The surface we are looking at belongs to an ADP-ribosylglycohydrolase family protein from Streptomyces, possibly a single domain of it. It is a patch of helices and loops near the start of the chain, mixing aromatic and aliphatic side chains with polar ones. An 85-residue minibinder covers it with its second and third helices and the loop between them.

Target sequence: MIDVPPAALDSLYGLAFGDAFGDRWFGILRRDGDAALAARTLPREHPWRWSDDTAQALVLVRELAEGGGTVDQDRLALRLAAAYAADTHRGYGASMHDVLRRIGAGEPWREVVAGQFGGQGSWGNGAAMRAAPLGAWHAADLDVVVEQAARQGMVSHHHPEAVAGAVAVALAAAHATRSRGGPRPARPDFLRAVAERLPDSDVRSGVLVAARMPDHTSVRH

Starting binder: SDEEMRKEIKEYIEASIEFLEDVRDNPDITSPELKEFADEAISHNKDLLELLEFVKNIDPEKFLKQLTNFMDEAIEIIKAFLGIN

In silico complex, binder last:
């Protein structure tokens, strides 16, 4: 058993017990034609894919603990593949099934990931979500957050926008951790702080656009 | 004690897995969507057990509260698939 920094553990709890079964998913199952509504209002993913995010975050936290707070990419790749091989029923998407199966079969992860080009929006969320505990872990040093979040994200996602997404989630977790016990920053200030250290990307541009949006509650997810 | 509460949480997770396996493996349940949900919920409970056993500084009361909420929602989904209120 290992000690996990309390902030990283809180982030793990958010992933493991997050709102995977919220009113959106339960309502979908009870209403006839509402599968079409779900397809229009939510990204098309497994309705309960939170389980692969949790498994991937656990692997990443173990890697951080055994690597002295840093990611060994070869080891992380093998650990992700081993967790996949031990249980393929976590709602992995098709691309992750292919990537992790091939790494587990002995293909070099750099070659497998480089060959997985194309729209990775849904896969970018997977690499991004597992990065939150890393951001909380390294909250005292944002340069380490950026570096290590990028290193971990590249192990499963080649696209620079997916990696930028992982860095953004880790930075958000780090800034949230740094604000604990003090006044919470206003949403625009929080988002601008996240964007400050993001690489140039559509992700960074999107965060800056969101920072300029009014504090408005008329549109819900 | 924390050790006693961790043991009770482990037993809760194991019982939850057995229940979900009964749902998945029931020959009278024919919904492929329900069987897939049960498989993924089993996998998630196994990951929660790994979290409990791997992390030394777990808060058992917080863990149990969140676990219970998760399983209550999972049971409601199963009831909905089965047409039970």
């Amino acid at each position: 058993m290992i000690d996990v920094p309390p902030a990283a553990l809180d982030s793990l709890y958010g992933l493991a017990f997050g709102d995977a079964f919220g009113d959106r998913w339960f309502g979908i199952l009870r209403r006839d034609g509402d599968a079409a509504l779900a397809a229009r209002t939510l990204p098309r993913e497994h309705p309960w894919r939170w389980s692969d995010d949790t498994a991937q975050a656990l692997v990443l936290v173990r890697e951080l603990a055994e690597g002295g707070g840093t990611v060994d990419q070869d080891r992380l790749a093998l650990r992700l593949a081993a967790a996949y091989a031990a249980d393929t029923h976590r709602g992995y998407g098709a691309s992750m099934h292919d990537v992790l199966r091939r790494i587990g079969a002995g293909e070099p992860w750099r070659e497998v990931v480089a060959g997985q080009f194309g729209g990775q929006g849904s896969w970018g969320n997977g690499a991004a979500m597992r990065a939150a505990p890393l951001g909380a872990w390294h909250a005292a040093d944002l340069d380490v957050v950026v570096e290590q979040a990028a290193r971990q994200g590249m192990v499963s996602h080649h696209h620079p926008e997916a990696v930028a997404g992982a860095v953004a989630v880790a930075l958000a977790a780090a800034h949230a951790t740094r604000s604990r016990g003090g006044p919470r920053p206003a949403r625009p200030d929080f988002l601008r702080a996240v964007a400050e250290r993001l690489p140039d990307s559509d992700v960074r541009s999107g965060v800056l656009v969101a920072a300029r949006m009014p504090d408005h509650t008329s549109v819900r997810h | 004690s924390d050790e006693e509460m961790r043991k009770e949480i482990k037993e809760y997770i194991e019982a939850s897995i057995e229940f979900l396996e009964d749902v998945r493996d029931n020959p009278d349940i024919t919904s492929p969507e329900l069987k897939e949900f049960a498989d993924e919920a089993i996998s998630h409970n196994k990951d929660l057990l790994e979290l409990l056993e791997f992390v030394k500084n777990i808060d058992p009361e917080k863990f149990l509260k969140q676990l219970t909420n998760f399983m209550d929602e999972a049971i409601e989904i199963i009831k909905a698939f089965l047409g039970i209120n």

Every structure and outcome here is computed, and nothing has been measured. Each step mutates the binder and compares it with the parent, the best design up to that point.

We begin with Glu73Tyr, in the binder's third helix, where the glutamate rests against target Phe21. The prediction is essentially unchanged. Tyrosine keeps that contact and reaches target Leu29, but the extra packing seems to add little, and the starting design remains the parent.

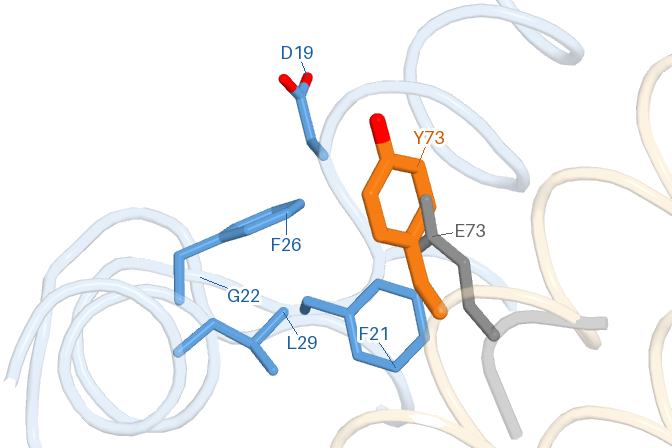
Glu73Tyr near target Phe21, Phe26 and Leu29, with the old side chain in gray, the new one in orange and target residues in blue. Here and below, any dashes link polar atoms that lie close in one sampled model; only those that persist from model to model count as bonds in the text.

Lys56Tyr is in the connecting loop, where lysine lies along target Met1, Ile2 and Asp3 and makes a backbone-to-backbone hydrogen bond with Ile2. The mutant comes out behind in the prediction and is dropped. Tyrosine keeps the backbone bond but packs only on Met1. Perhaps a bulky ring sits awkwardly against the end of the target chain.

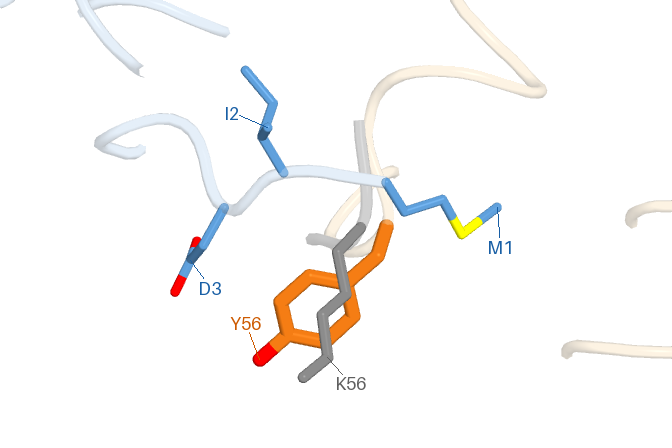
Lys56Tyr beside target Met1, Ile2 and Asp3.

His44Gln+Phe54Met alters the second helix. The histidine hydrogen-bonds to the backbone of target Ala16 and packs on Ala16, Trp50 and Thr54. The phenylalanine touches target Ile2, Leu58, Val61 and Arg62, and bonds to Ile2 backbone to backbone.

Together they score above the parent and take its place. Glutamine keeps the Ala16 bond and adds one to target Thr54, while methionine retains most of the ring's contacts. Flexible side chains may settle more easily here, though we cannot divide the credit between them.

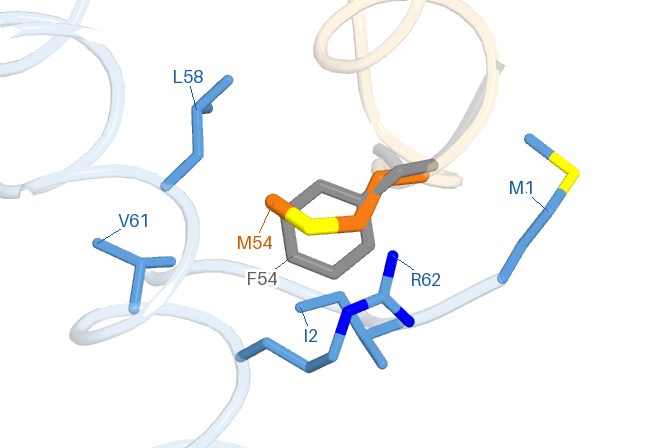
Phe54Met among target Ile2, Leu58, Val61 and Arg62.

Next is Glu40Ser+Ile58Phe. In this parent, the glutamate packs against and hydrogen-bonds to target Trp25, and the loop isoleucine leans on target Tyr13. The pair is expected to reduce affinity sharply, so we discard it. Serine turns to target Trp48, bonding to its backbone, and phenylalanine only grazes target Leu9 and Tyr13. Lost reach at one position or poor ring fit at the other could be responsible.

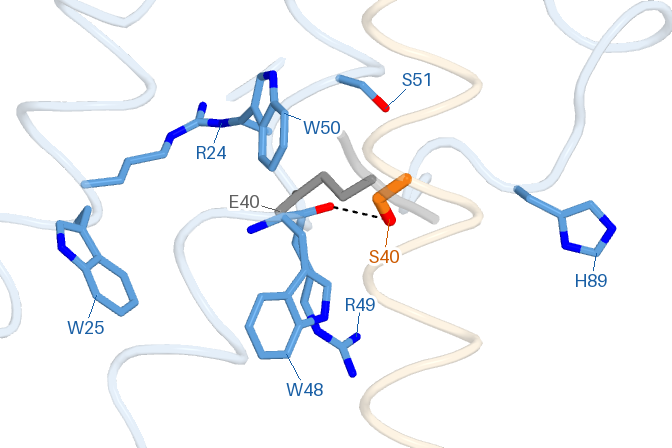
Glu40Ser with target Trp25, Trp48, Trp50 and Ser51.

Asp47Asn removes a charge from the second helix. The aspartate forms a salt bridge with target Arg90 and packs on Thr54 and Ala55. Asparagine comes out ahead in the prediction and is carried forward. It still hydrogen-bonds to Arg90 and now also bonds to the backbone of target Ser51. An amide can both donate and accept hydrogen bonds, and is easier to bury than a carboxylate, which may outweigh the lost salt bridge.

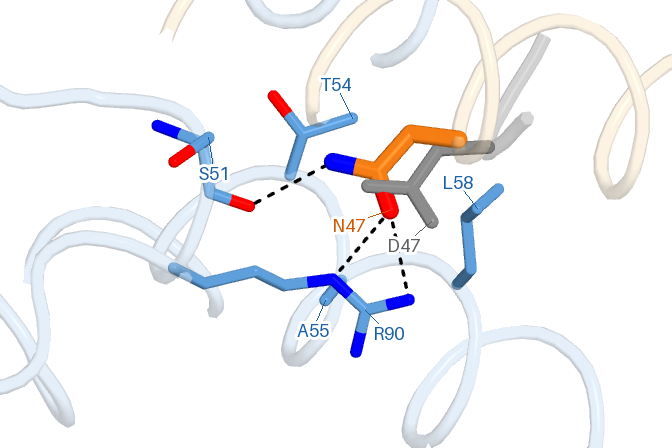
Asp47Asn near target Ser51, Thr54, Ala55 and Arg90.

Its neighbor is the site of Leu48Ile, where leucine packs on target Phe17. This mutation is expected to enhance affinity, and it joins the parent. Isoleucine touches the same ring, so its own contacts do not explain the gain. Its different branching may subtly reseat the helix, since binder Phe37 now meets target Trp50, and binder Asp39 and Ser43 gain contacts with target His89.

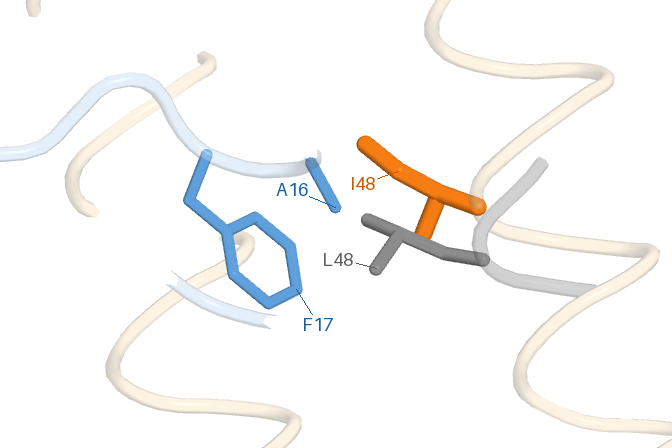
Leu48Ile beside target Ala16 and Phe17.

Now consider Gln44Tyr. The glutamine at this point hydrogen-bonds to the backbone of target Leu15 and Ala16 and to Thr54, and packs against Trp50. Tyrosine scores far below the parent and is set aside. All those bonds disappear, leaving the ring against target Phe17. It is probably too large for the polar niche that glutamine occupies.

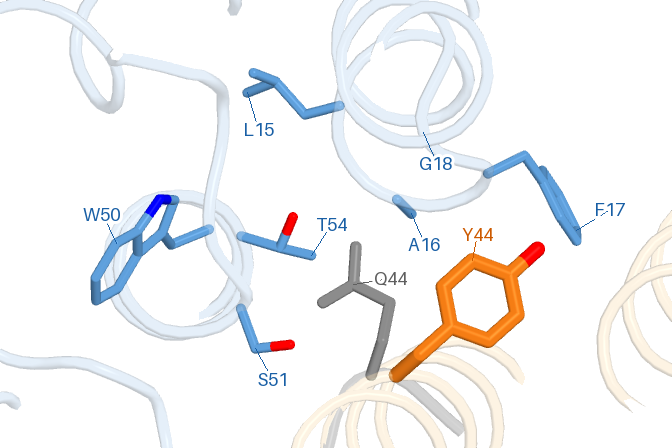
Gln44Tyr with target Leu15, Ala16, Phe17, Trp50 and Thr54.

Ile77Thr changes a third-helix residue with no consistent target contact in this parent. The two designs come out about level. Threonine touches target Phe26 and Leu29, apparently to little effect, and the parent stays.

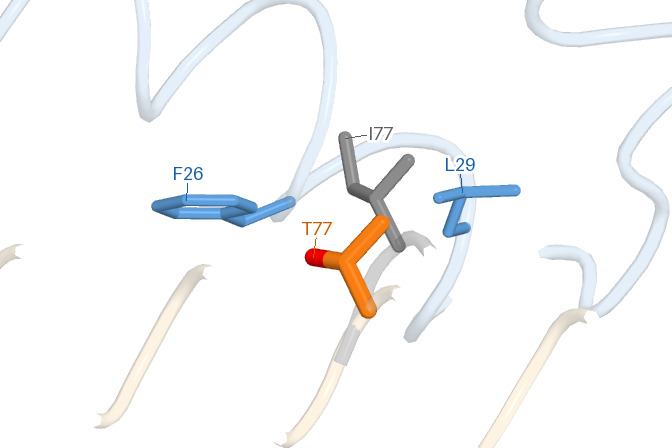
Ile77Thr near target Phe26 and Leu29.

Back in the loop, Asn57Phe replaces a residue that hydrogen-bonds to the backbone of target Val4. The design falls far behind in the prediction and goes no further. Phenylalanine finds no lasting partner, and its side chain cannot make that bond, which suggests that asparagine helps fasten the loop to the target.

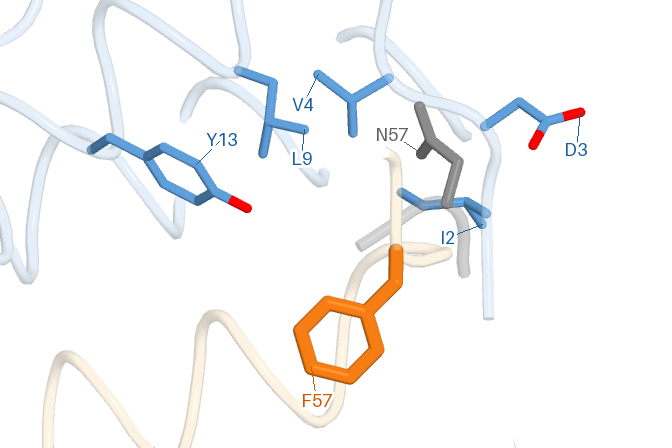
Asn57Phe near target Asp3, Val4, Leu9 and Tyr13.

Gln44Phe returns to the glutamine bonded to target Leu15, Ala16 and Thr54. Predicted affinity drops steeply, and we keep the parent. Like tyrosine, phenylalanine packs only on target Phe17, and binder Asp39 again loses target His89. With or without a hydroxyl, a ring this size seems to forfeit the hydrogen bonds and disturb the helix.

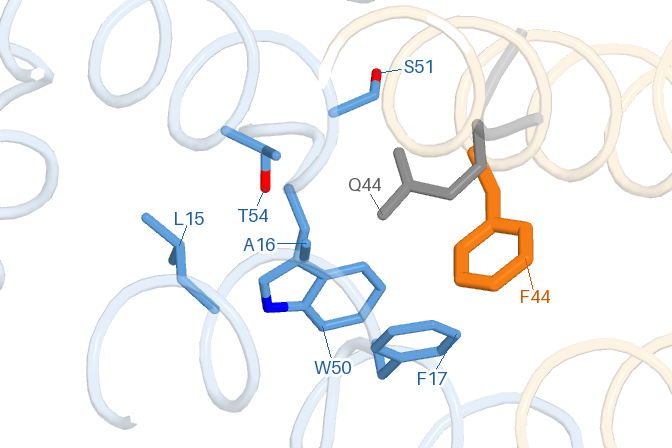
Gln44Phe with target Leu15, Ala16, Phe17, Trp50 and Thr54.

Glu73Arg reverses the charge of a residue that now has no regular contact with the target. It scores on a par with the parent and is not adopted. Arginine does form a salt bridge with target Asp23, but such pairs often yield little when exposed to water, as this one may be.

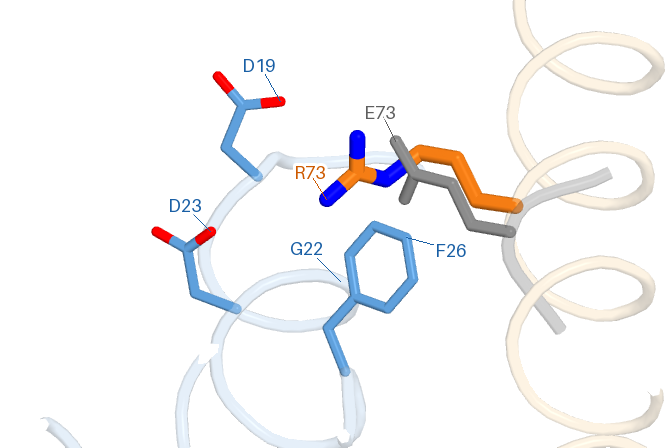
Glu73Arg near target Asp19, Asp23 and Phe26.

In Arg6Ala+Phe63Gln, the first-helix arginine just brushes target Met1, while the third-helix phenylalanine packs on target Tyr13 and Phe17. This combination scores far below the parent and is abandoned. The binder shifts on the target, alanine has no stable contact, and glutamine hardly reaches either ring. Lost aromatic packing is the likelier cause, although neither mutation is tested alone.

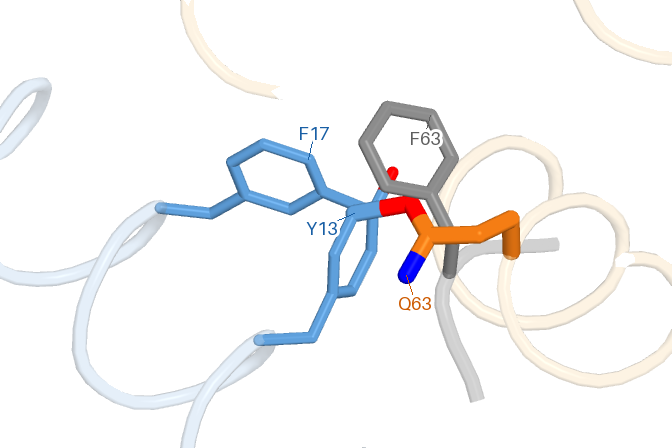
Phe63Gln beside target Tyr13 and Phe17, with the old binder superimposed on the new pose.

Lys56Ala shortens the loop lysine, which currently touches target Met1 and Asp3 and holds the backbone bond to Ile2. Expected affinity hardly moves, and the parent stands. Alanine keeps Met1 and the backbone bond. It gives up Asp3 just as tyrosine does in an earlier parent, so tyrosine's penalty more plausibly comes from bulk than from the missing lysine.

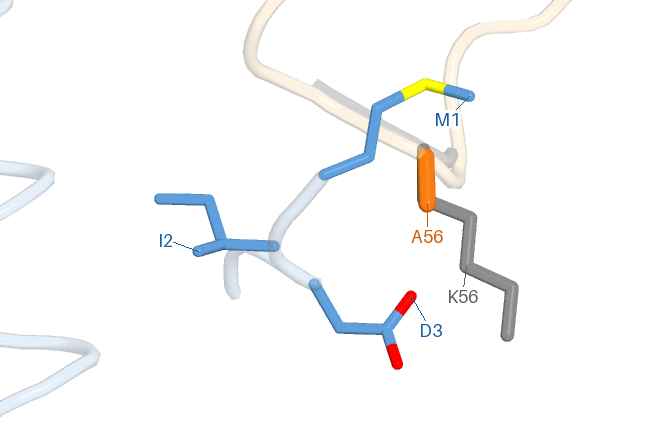
Lys56Ala beside target Met1, Ile2 and Asp3.

Arg6Lys+Leu51Met pairs the arginine skimming target Met1 with a second-helix leucine packed on target Tyr13 and Leu58. The result is a near tie in the prediction, so neither is kept. Lysine still skims Met1, and methionine holds the leucine's partners while adding target Leu12. Both swaps preserve the chemistry, which may be why so little changes.

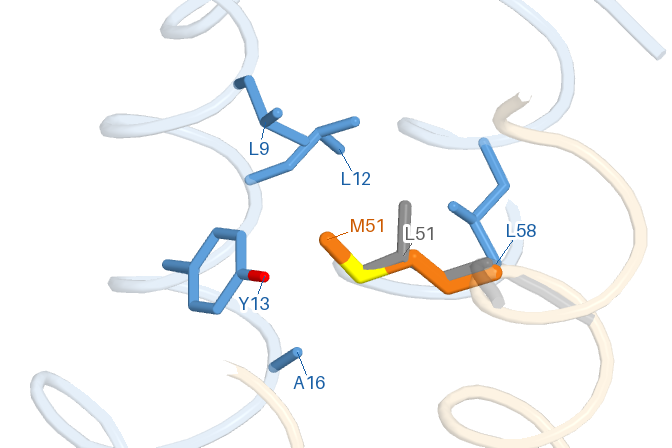
Leu51Met among target Leu12, Tyr13 and Leu58.

With Ser43Asp, we replace a serine that bonds to the backbone of target His89 and packs on Arg90. The mutant scores about the same, leaving the parent in place. Aspartate also hydrogen-bonds to His89 and touches Arg90, but forms no salt bridge, so it seems merely to do the serine's job.

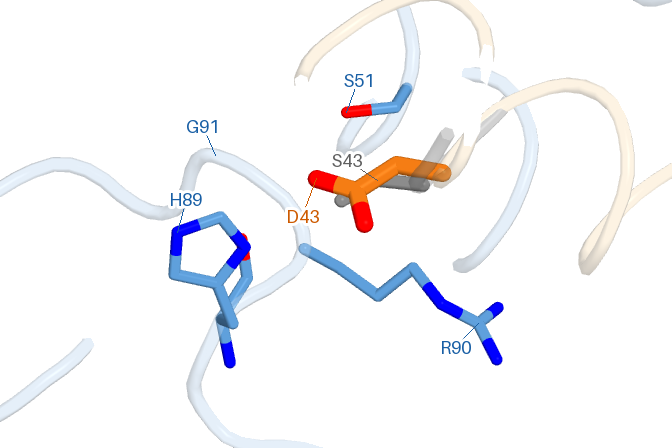
Ser43Asp near target His89 and Arg90.

Phe70Tyr+Ile77Tyr changes the third helix, where the phenylalanine packs on target Phe17 and Trp50 and the isoleucine has no settled partner. The prediction shows no clear difference, and the parent is retained. Binder Tyr70 keeps Phe17 and trades Trp50 for target Trp48, which binder Tyr77 only grazes. One aromatic contact may simply be replacing another.

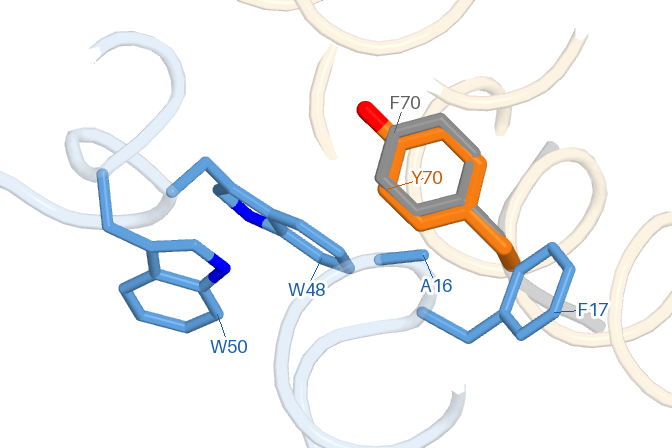
Phe70Tyr with target Phe17, Trp48 and Trp50.

The best design, then, carries His44Gln+Asp47Asn+Leu48Ile+Phe54Met. It comes out far ahead of the start in the prediction, and its interface is modelled with confidence.

Final binder: SDEEMRKEIKEYIEASIEFLEDVRDNPDITSPELKEFADEAISQNKNILELLEMVKNIDPEKFLKQLTNFMDEAIEIIKAFLGIN

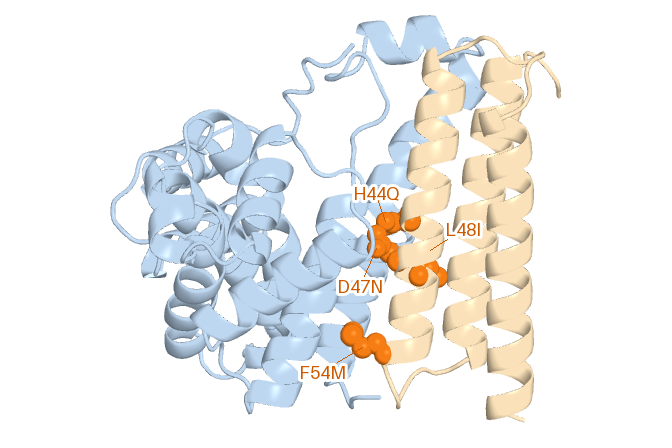
The final complex, with the target in pale blue, the binder in pale orange and side chains that differ from the start as orange spheres.

So what does this target want? The predictions favor amides at the heart of the binder's second helix: Gln44 for target Leu15, Ala16 and Thr54, and Asn47 for target Ser51 and Arg90. Around them they favor hydrophobic packing, with binder Ile48, Phe63 and Phe70 on target Phe17, and binder Leu51 and Met54 on target Leu58. The evidence for Gln44 over histidine, and for Met54 and Phe63, comes only from paired mutations. In the loop, they favor keeping Asn57 and the backbone bonds from binder positions 54 and 56 to target Ile2.

The models argue against large rings at binder positions 44, 56 and 57 and, less directly, against shortening Glu40, enlarging Ile58 or making Phe63 polar. Positions 43, 73 and 77 tolerate the substitutions tried, with no predicted gain. What the predictions favor here is a close fit and well-placed hydrogen bonds, more than added bulk or charge.